Researcher: The target is the ATP synthase epsilon chain from Gluconacetobacter diazotrophicus.

Target sequence: MMPIKVEIVSPEKVLFSRAVDMALIPGLEGDIAAMPDHAPMMLLLRGGVVELHQDGAVTDRFFVAGGFADMTETSCTILADQATALSDLSVEAAQARLAELEASYDKADKMNVPVLDLLMAKMQSARAEIEAAGGPAVQGA

Starting nanobody, numbered sequentially rather than by an antibody scheme: QLQLVESGGGLVQAGGSMRLSCAASRNSINSFMGWHRQAPGKQRELVAKIVVYTPTYADSVKGRFTISRDNTKNTVYLQMNSLKVEDTAVYYCAAFVVSENILYWGQGTQVTVSS

The predicted pose of the binder on its target:
């Protein structure tokens, strides 16, 4: 099987670069497999885990708080501020951030749709981060 | 809200050259800028992209097109050489702003290559 080159990059640097058999990425509309000969596409990402597969096994899991993926037949480039190995995540920090976001959401002007949408996306990412860090399952909004 | 302004399109004869520009309204284009095109009756396709400083090209334009970026002007360029009739399309600039998690598109500029 030909590999696919997966890169995770931030505005300042390459965070990760490796050829793998397949990557599962957290697309906004659902998980997408990036694999050789996949039709080219671009998609927005939700907060979630990028999961890399090699030789039938998961070799790496990184959390991203959102991002953008550009997929070709031979590559997948993910733009994100950071990619954090799951073992480096803090359940306590993610829970604190979720609590702050929930408070902000409760106080927000319900007519300010752009602010509410941004807060909802950040809350989704915080819930996903808690779960990725091995914390208790968090009910969706 | 980020605005992307394309310029430089127009009519050109086959074999000619043209340079497209895409200026961003503020300095937040430091991660991804790209050019896509859509010919009549076809799907929009990637032409060239630059991720941070690394350019990548569609096979159909390799060796003929060059993408570059000037961060001091918040502008991305597409130099198109050896133009062919099949390069005729509306060319769109795209930028992803990481801090906002938003993909922005310009309005497009028409490039017409005549034989």
């Amino acid at each position: 099987m030909m590999p696919i080159k997966v890169e995770i990059v931030s505005p300042e640097k390459v965070l990760f670069s490796r050829a793998v058999d397949m990557a599962l990425i957290p697309g906004l509309e659902g998980d997408i497999a990036a694999m050789p000969d996949h039709a080219p596409m671009m998609l927005l990402l939700r907060g979630g885990v990028v999961e890399l597969h090699q030789d039938g096994a998961v070799t790496d899991r990184f959390f991203v708080a959102g991002g953008f993926a550009d997929m070709t037949e031979t590559s997948c480039t993910i733009l994100a501020d950071q990619a954090t190995a799951l073992s480096d995540l803090s359940v306590e920090a993610a829970q604190a951030r979720l609590a702050e976001l929930e408070a902000s959401y409760d106080k927000a002007d319900k007519m300010n749709v752009p602010v509410l949408d941004l807060l909802m996306a950040k809350m989704q990412s915080a819930r996903a981060e808690i779960e990725a860090a091995g914390g208790p399952a968090v009910q969706g909004a | 809200q980020l605005q992307l302004v394309e310029s430089g399109g127009g009519l050109v004869q086959a074999g000619g050259s043209m340079r497209l520009s895409c200026a961003a309204s503020r300095n937040s284009i430091n991660s991804f800028m790209g050019w896509h095109r859509q010919a009549p009756g076809k799907q929009r396709e990637l032409v060239a992209k630059i991720v941070v400083y690394t350019p990548t090209y569609a096979d159909s334009v390799k060796g003929r097109f060059t993408i570059s970026r000037d961060n001091t002007k918040n502008t991305v360029y597409l130099q198109m050489n050896s133009l062919k009739v099949e390069d005729t399309a509306v060319y769109y600039c795209a930028a992803f702003v990481v801090s906002e998690n938003i993909l922005y598109w310009g309005q497009g500029t028409q490039v017409t290559v005549s034989s």

Modeller: All structures and effects on binding discussed here are computed, not measured.

Researcher: What happens on mutating the binder's valine 98 to tyrosine, in CDR3?

Modeller: The starting design has no reliable placement on the target, so Val98 has no contacts to assign. The variant ranks worse. Its placement is also uncertain, leaving no structural explanation, and valine stays.

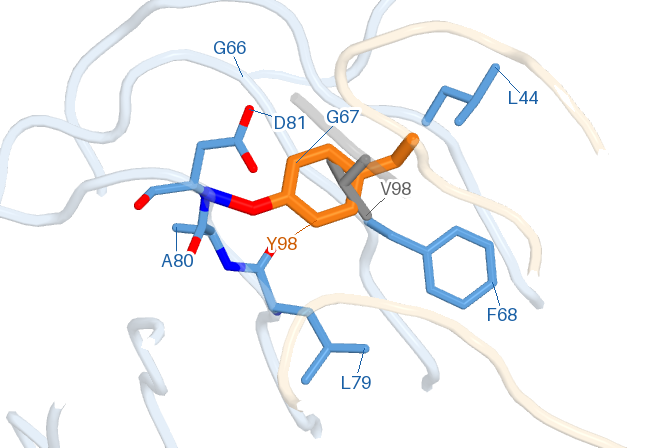
Valine 98 to tyrosine, with the old binder laid onto the new pose, the old side chain gray, the new one orange, and target residues including Phe68, Leu79 and Asp81 blue. Only one of the repeated predictions is pictured each time, with dashes for its possible hydrogen bonds; only those that persist from model to model count as bonds in the text.

Researcher: And phenylalanine 32 to leucine, in CDR1?

Modeller: Phe32 likewise has no dependable partners in the starting model. Predicted affinity falls. Trading the ring for a smaller, branched side chain leaves the binding mode unresolved.

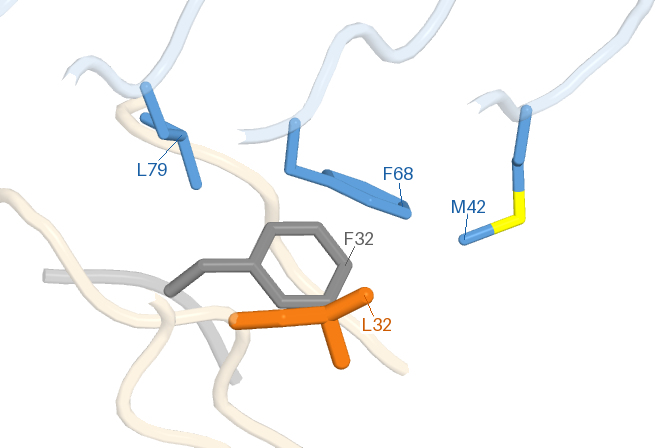
Phenylalanine 32 to leucine, with target Met42, Phe68 and Leu79.

Researcher: What about phenylalanine 32 to methionine?

Modeller: This replaces the same unplaced ring with a flexible hydrophobic chain, and it is inferior to the start by the score. No convincing complex emerges to show why. Phe32 is retained.

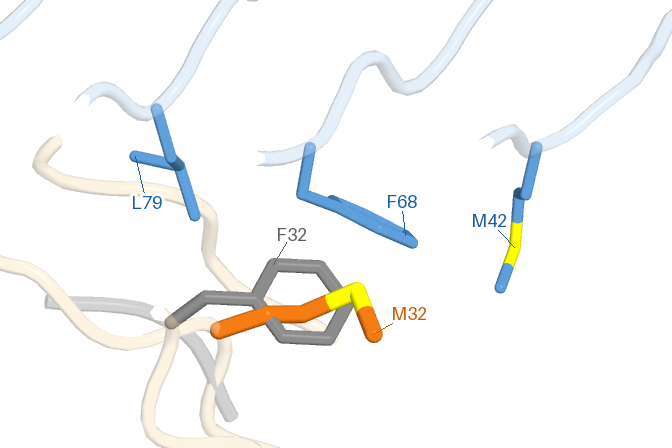
Phenylalanine 32 to methionine, with target Met42, Phe68 and Leu79.

Researcher: How does asparagine 101 to histidine fare, in CDR3?

Modeller: A small amide, whose partners are undefined, becomes an imidazole ring. The mutation is predicted to be deleterious. The binder's position remains doubtful, so I cannot tie the loss to an interaction.

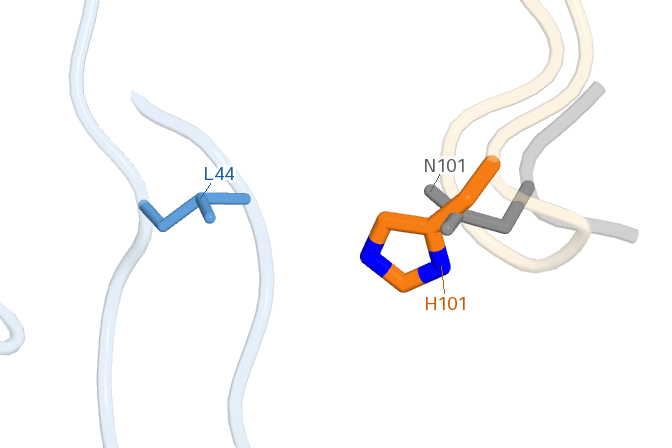
Asparagine 101 to histidine, with the old binder laid onto the new pose and target Leu44 shown.

Researcher: And leucine 103 to valine, in the same loop?

Modeller: This shortens a hydrophobic side chain whose contacts cannot be read from the starting model. The variant ranks worse than the start. Its geometry is no clearer, and Leu103 stays.

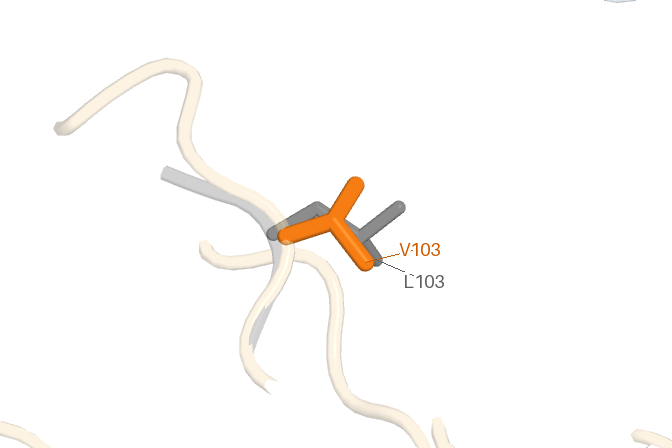
Leucine 103 to valine, with the old binder laid onto the new pose and no target residue near enough to draw.

Researcher: What does phenylalanine 96 to leucine do?

Modeller: It removes an aromatic ring from CDR3, again without trustworthy starting contacts. Predicted affinity falls. The variant has no settled orientation either, so the cause is open and Phe96 is kept.

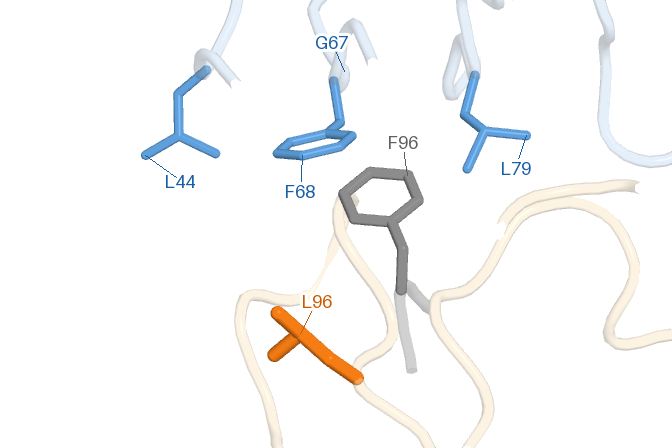
Phenylalanine 96 to leucine, with target Leu44, Gly67, Phe68 and Leu79.

Researcher: What about asparagine 101 to aspartate?

Modeller: Asn101, still without assigned partners, gives way to a negatively charged residue of nearly the same shape. This is inferior to the start by the score. The charge or the loss of a hydrogen-bond donor could matter, but there is no credible pose to check either idea against.

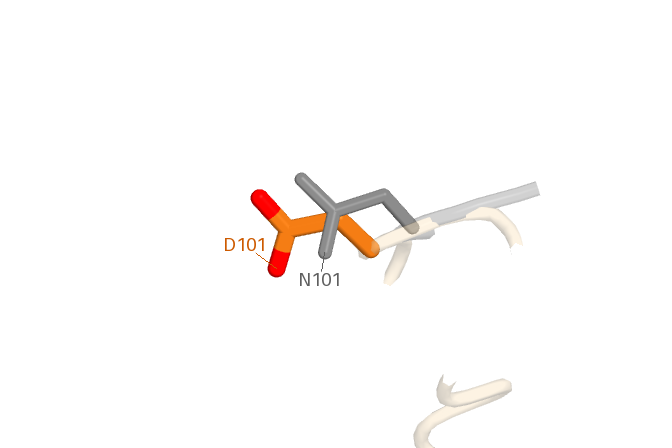
Asparagine 101 to aspartate, with the old binder laid onto the new pose and no target residue near enough to draw.

Researcher: And serine 31 to leucine, in CDR1?

Modeller: Ser31 is small and polar, with no assignable contacts. Predicted affinity rises sharply, and this variant becomes the best design so far. The binder now takes a defined position, with Leu31 nestled against target Val9, Ser10, Pro11 and Leu79. These strand and loop residues form a largely nonpolar patch. Leucine probably covers it in a way serine cannot, providing an anchor for the rest of the interface. Leu31 is carried forward.

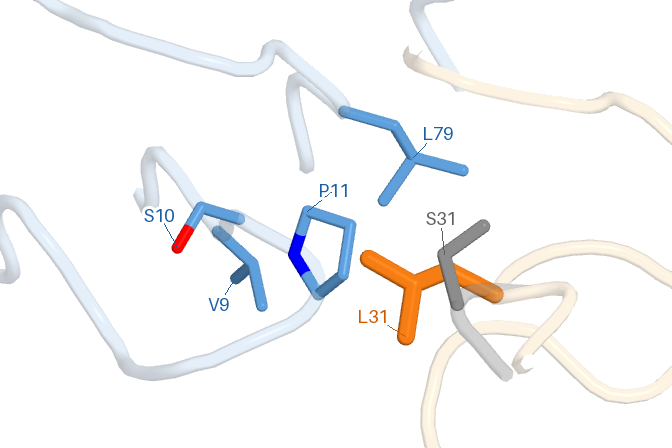
Serine 31 to leucine, with target Val9, Ser10, Pro11 and Leu79.

Researcher: From that design, what does leucine 31 to valine do?

Modeller: It shortens the side chain that spans target Val9, Ser10, Pro11 and Leu79. The variant ranks far worse, and the binder can no longer be placed reliably. Hydrophobicity alone seems insufficient: valine branches close to the backbone and may lack the reach.

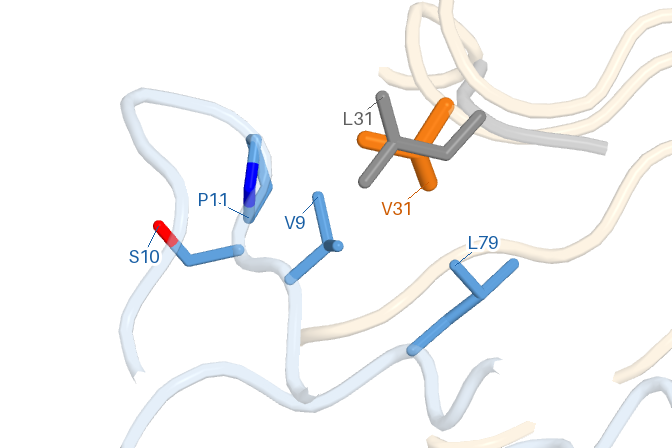
Leucine 31 to valine, with target Val9, Ser10, Pro11 and Leu79.

Researcher: And leucine 31 to phenylalanine?

Modeller: This puts an aromatic ring where Leu31 meets that same patch. It is predicted to be strongly deleterious. Phe31 touches only target Pro11. Binder Phe32 gains contact with target Leu79, but binder Leu46, Val51 and Val98 lose their packing against target Met42, Asp70 and Leu79, respectively. The rigid ring probably fits poorly and disturbs how the wider interface sits.

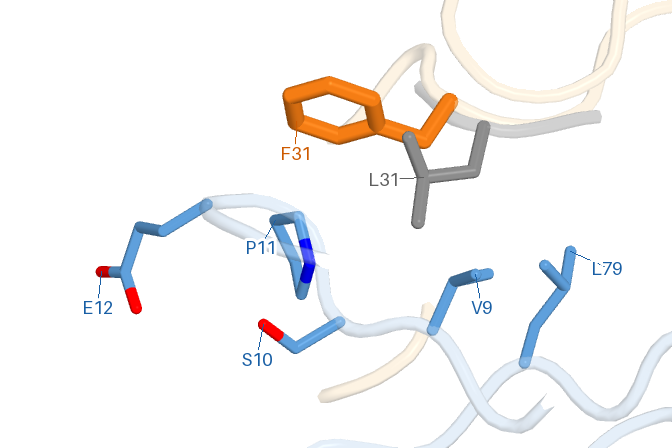
Leucine 31 to phenylalanine, with target Val9, Ser10, Pro11, Glu12 and Leu79.

Researcher: How does leucine 31 to arginine fare?

Modeller: The compact leucine on the nonpolar patch becomes a long, charged residue. Predicted affinity falls steeply. Arg31 still lies against target Val9, Pro11 and Leu79 and adds hydrogen bonds to the backbone of Ser10 and Pro11, while binder Leu46 loses target Met42. Those bonds may not repay the cost of drawing a charged group out of water.

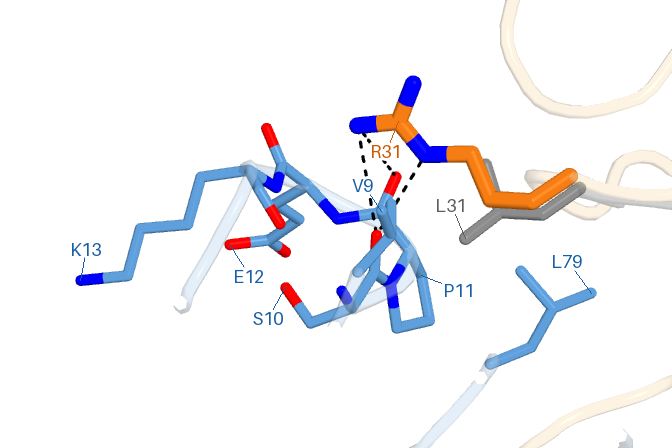
Leucine 31 to arginine, with target Val9 through Lys13 and Leu79.

Researcher: What about leucine 31 to threonine?

Modeller: Leucine reaches from target Val9 and Ser10 across to Pro11 and Leu79, while threonine is shorter and carries a hydroxyl. The variant is far inferior by the score. Thr31 keeps only Pro11 and Leu79, and binder Leu103 comes away from target Phe68. As with valine, a short side chain branched near the backbone seems to cover too little.

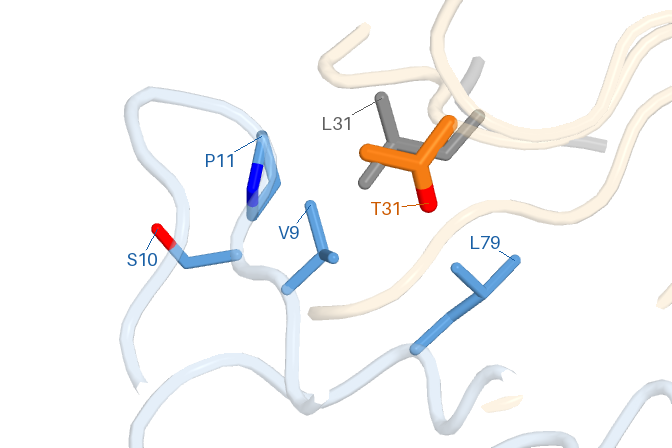
Leucine 31 to threonine, with target Val9, Ser10, Pro11 and Leu79.

Researcher: And phenylalanine 96 to methionine, in CDR3?

Modeller: In the best design so far, Phe96 rests on target Leu44, Gly67, Phe68 and Leu79. The variant ranks far worse and has no dependable binding mode. A broad, rigid ring probably suits this hydrophobic strand surface, where glycine leaves room for close approach, better than a flexible chain does. Phe96 stays.

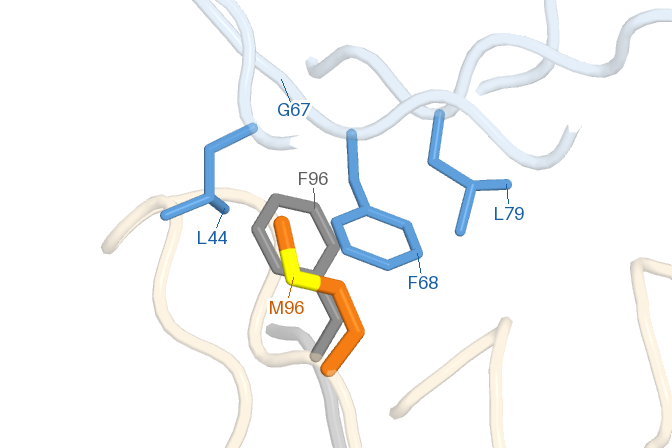
Phenylalanine 96 to methionine, with target Leu44, Gly67, Phe68 and Leu79.

Researcher: What happens with leucine 31 to asparagine?

Modeller: The side chain against target Val9, Ser10, Pro11 and Leu79 keeps roughly its outline but becomes polar. Predicted affinity falls, though less than with the other replacements of Leu31. Asn31 touches target Leu79 and hydrogen-bonds to the backbone of Ser10, losing Val9 and Pro11. Its shape and that bond may partly offset the missing nonpolar surface. Leu31 is retained.

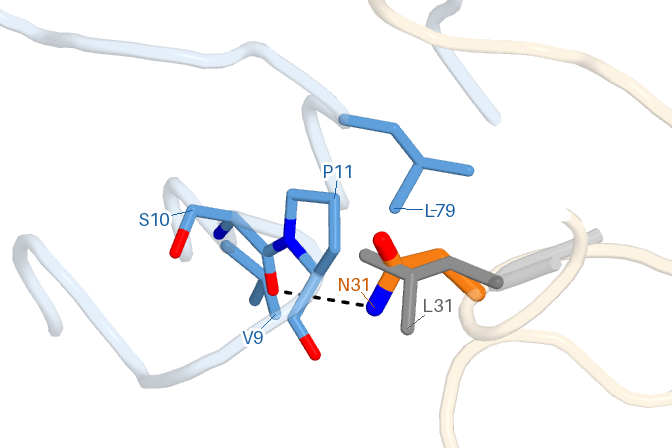
Leucine 31 to asparagine, with target Val9, Ser10, Pro11 and Leu79.

Researcher: How does tyrosine 53 to aspartate fare, in CDR2?

Modeller: Tyr53 makes no consistent contact with the target. The mutation is predicted to be beneficial, so Asp53 joins Leu31 in the best design so far. Aspartate has no persistent partner either, and the contacts do not explain the gain. An effect on loop conformation or overall charge is possible, but speculative.

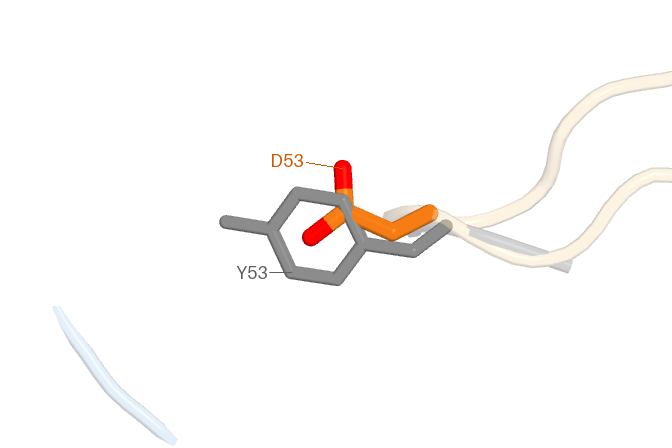
Tyrosine 53 to aspartate, with no target residue near enough to draw.

Researcher: With Asp53 in place, what does leucine 31 to valine do?

Modeller: Leu31 still covers target Val9, Ser10, Pro11 and Leu79. The variant is far inferior by the score. This time the complex is defined, and Val31 reaches only Pro11 and Leu79. Binder Ile29 also loses target Pro11, and binder Leu103 loses target Phe68. That supports the inference that valine is too short, and leucine stays.

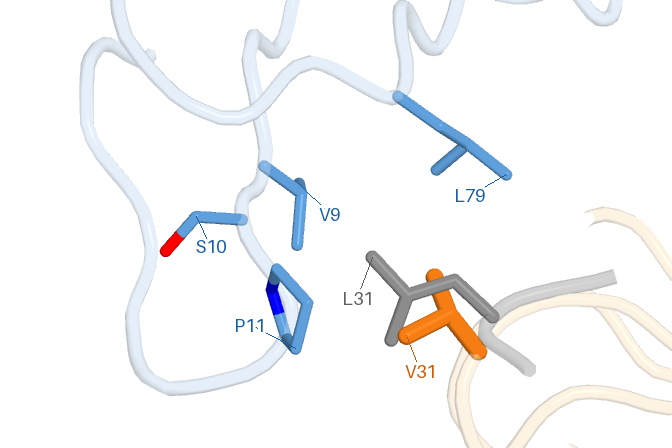
Leucine 31 to valine, shown beside target Val9, Ser10, Pro11 and Leu79.

Researcher: And valine 98 to phenylalanine, in CDR3?

Modeller: Val98 sits against target Pro11, Ala80 and Asp81. Predicted affinity falls sharply. Phe98 keeps those partners and adds target Leu79, so lost contacts cannot account for it. The ring may be too bulky to sit comfortably there, which would also fit the earlier tyrosine result. Val98 is kept.

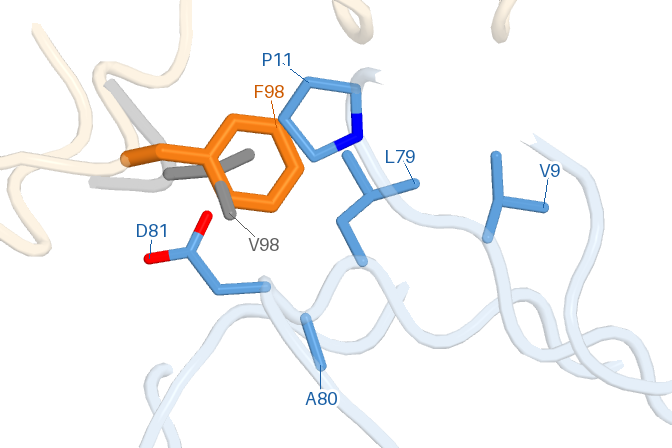
Valine 98 to phenylalanine, with target Val9, Pro11, Leu79, Ala80 and Asp81.

Researcher: What about lysine 49 to valine, in CDR2?

Modeller: Lys49 forms a salt bridge with target Asp70. The mutation is predicted to be strongly deleterious. Val49 only grazes Asp70, and the binder shifts. Binder Phe32, His36 and Leu46 gain contacts with target Leu79, Met42 and Asp70, respectively, but binder Ile29 leaves target Pro11 and binder Leu31 slips off target Val9 and Ser10. The charge pair probably both attracts the target and keeps CDR1 aligned with its patch. Lys49 stays.

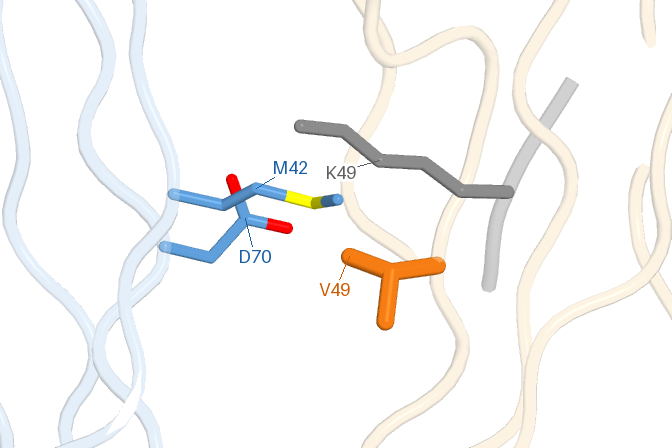
Lysine 49 to valine, with target Met42 and Asp70.

Researcher: Which design ranks best overall?

Modeller: The one combining serine 31 to leucine with tyrosine 53 to aspartate. It ranks far better than the start, although its interface is predicted with only moderate confidence.

Its sequence: QLQLVESGGGLVQAGGSMRLSCAASRNSINLFMGWHRQAPGKQRELVAKIVVDTPTYADSVKGRFTISRDNTKNTVYLQMNSLKVEDTAVYYCAAFVVSENILYWGQGTQVTVSS

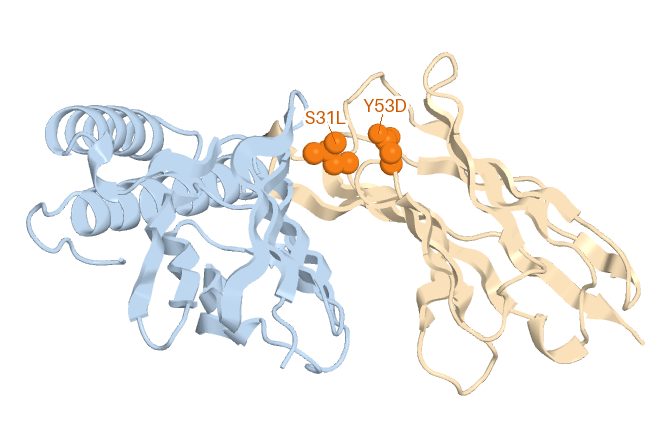
The whole final complex, with the target pale blue, the binder pale orange, and the changed side chains, Leu31 and Asp53, as orange spheres.

Researcher: What does this target want from a binder?

Modeller: The predictions favor closely fitted hydrophobic side chains, supported by a salt bridge. Binder position 31 favors leucine against target Val9, Ser10, Pro11 and Leu79. Position 96 favors phenylalanine over target Leu44, Gly67, Phe68 and Leu79. Position 98 favors a compact valine beside target Pro11, Ala80 and Asp81, and position 49 a positive lysine opposite target Asp70. Aspartate is preferred to tyrosine at 53, for no evident contact reason.

Around these, binder Phe32 meets target Met42 and Phe68, binder Leu103 also meets Phe68, and binder Asn101 hydrogen-bonds to the backbone of target Leu45 and Gly67. Their replacements rank worse, but only on a starting design of uncertain pose, so that evidence is weaker. Binder Ile29, Leu46, Val51 and Val52 add packing that no mutation tests directly.

The predictions argue against shorter, aromatic or polar side chains at 31, giving up the ring at 96, placing a ring at 98, and removing the charge at 49. They also caution against adding contacts for their own sake, since Arg31 and Phe98 both make new ones while predicted affinity falls sharply.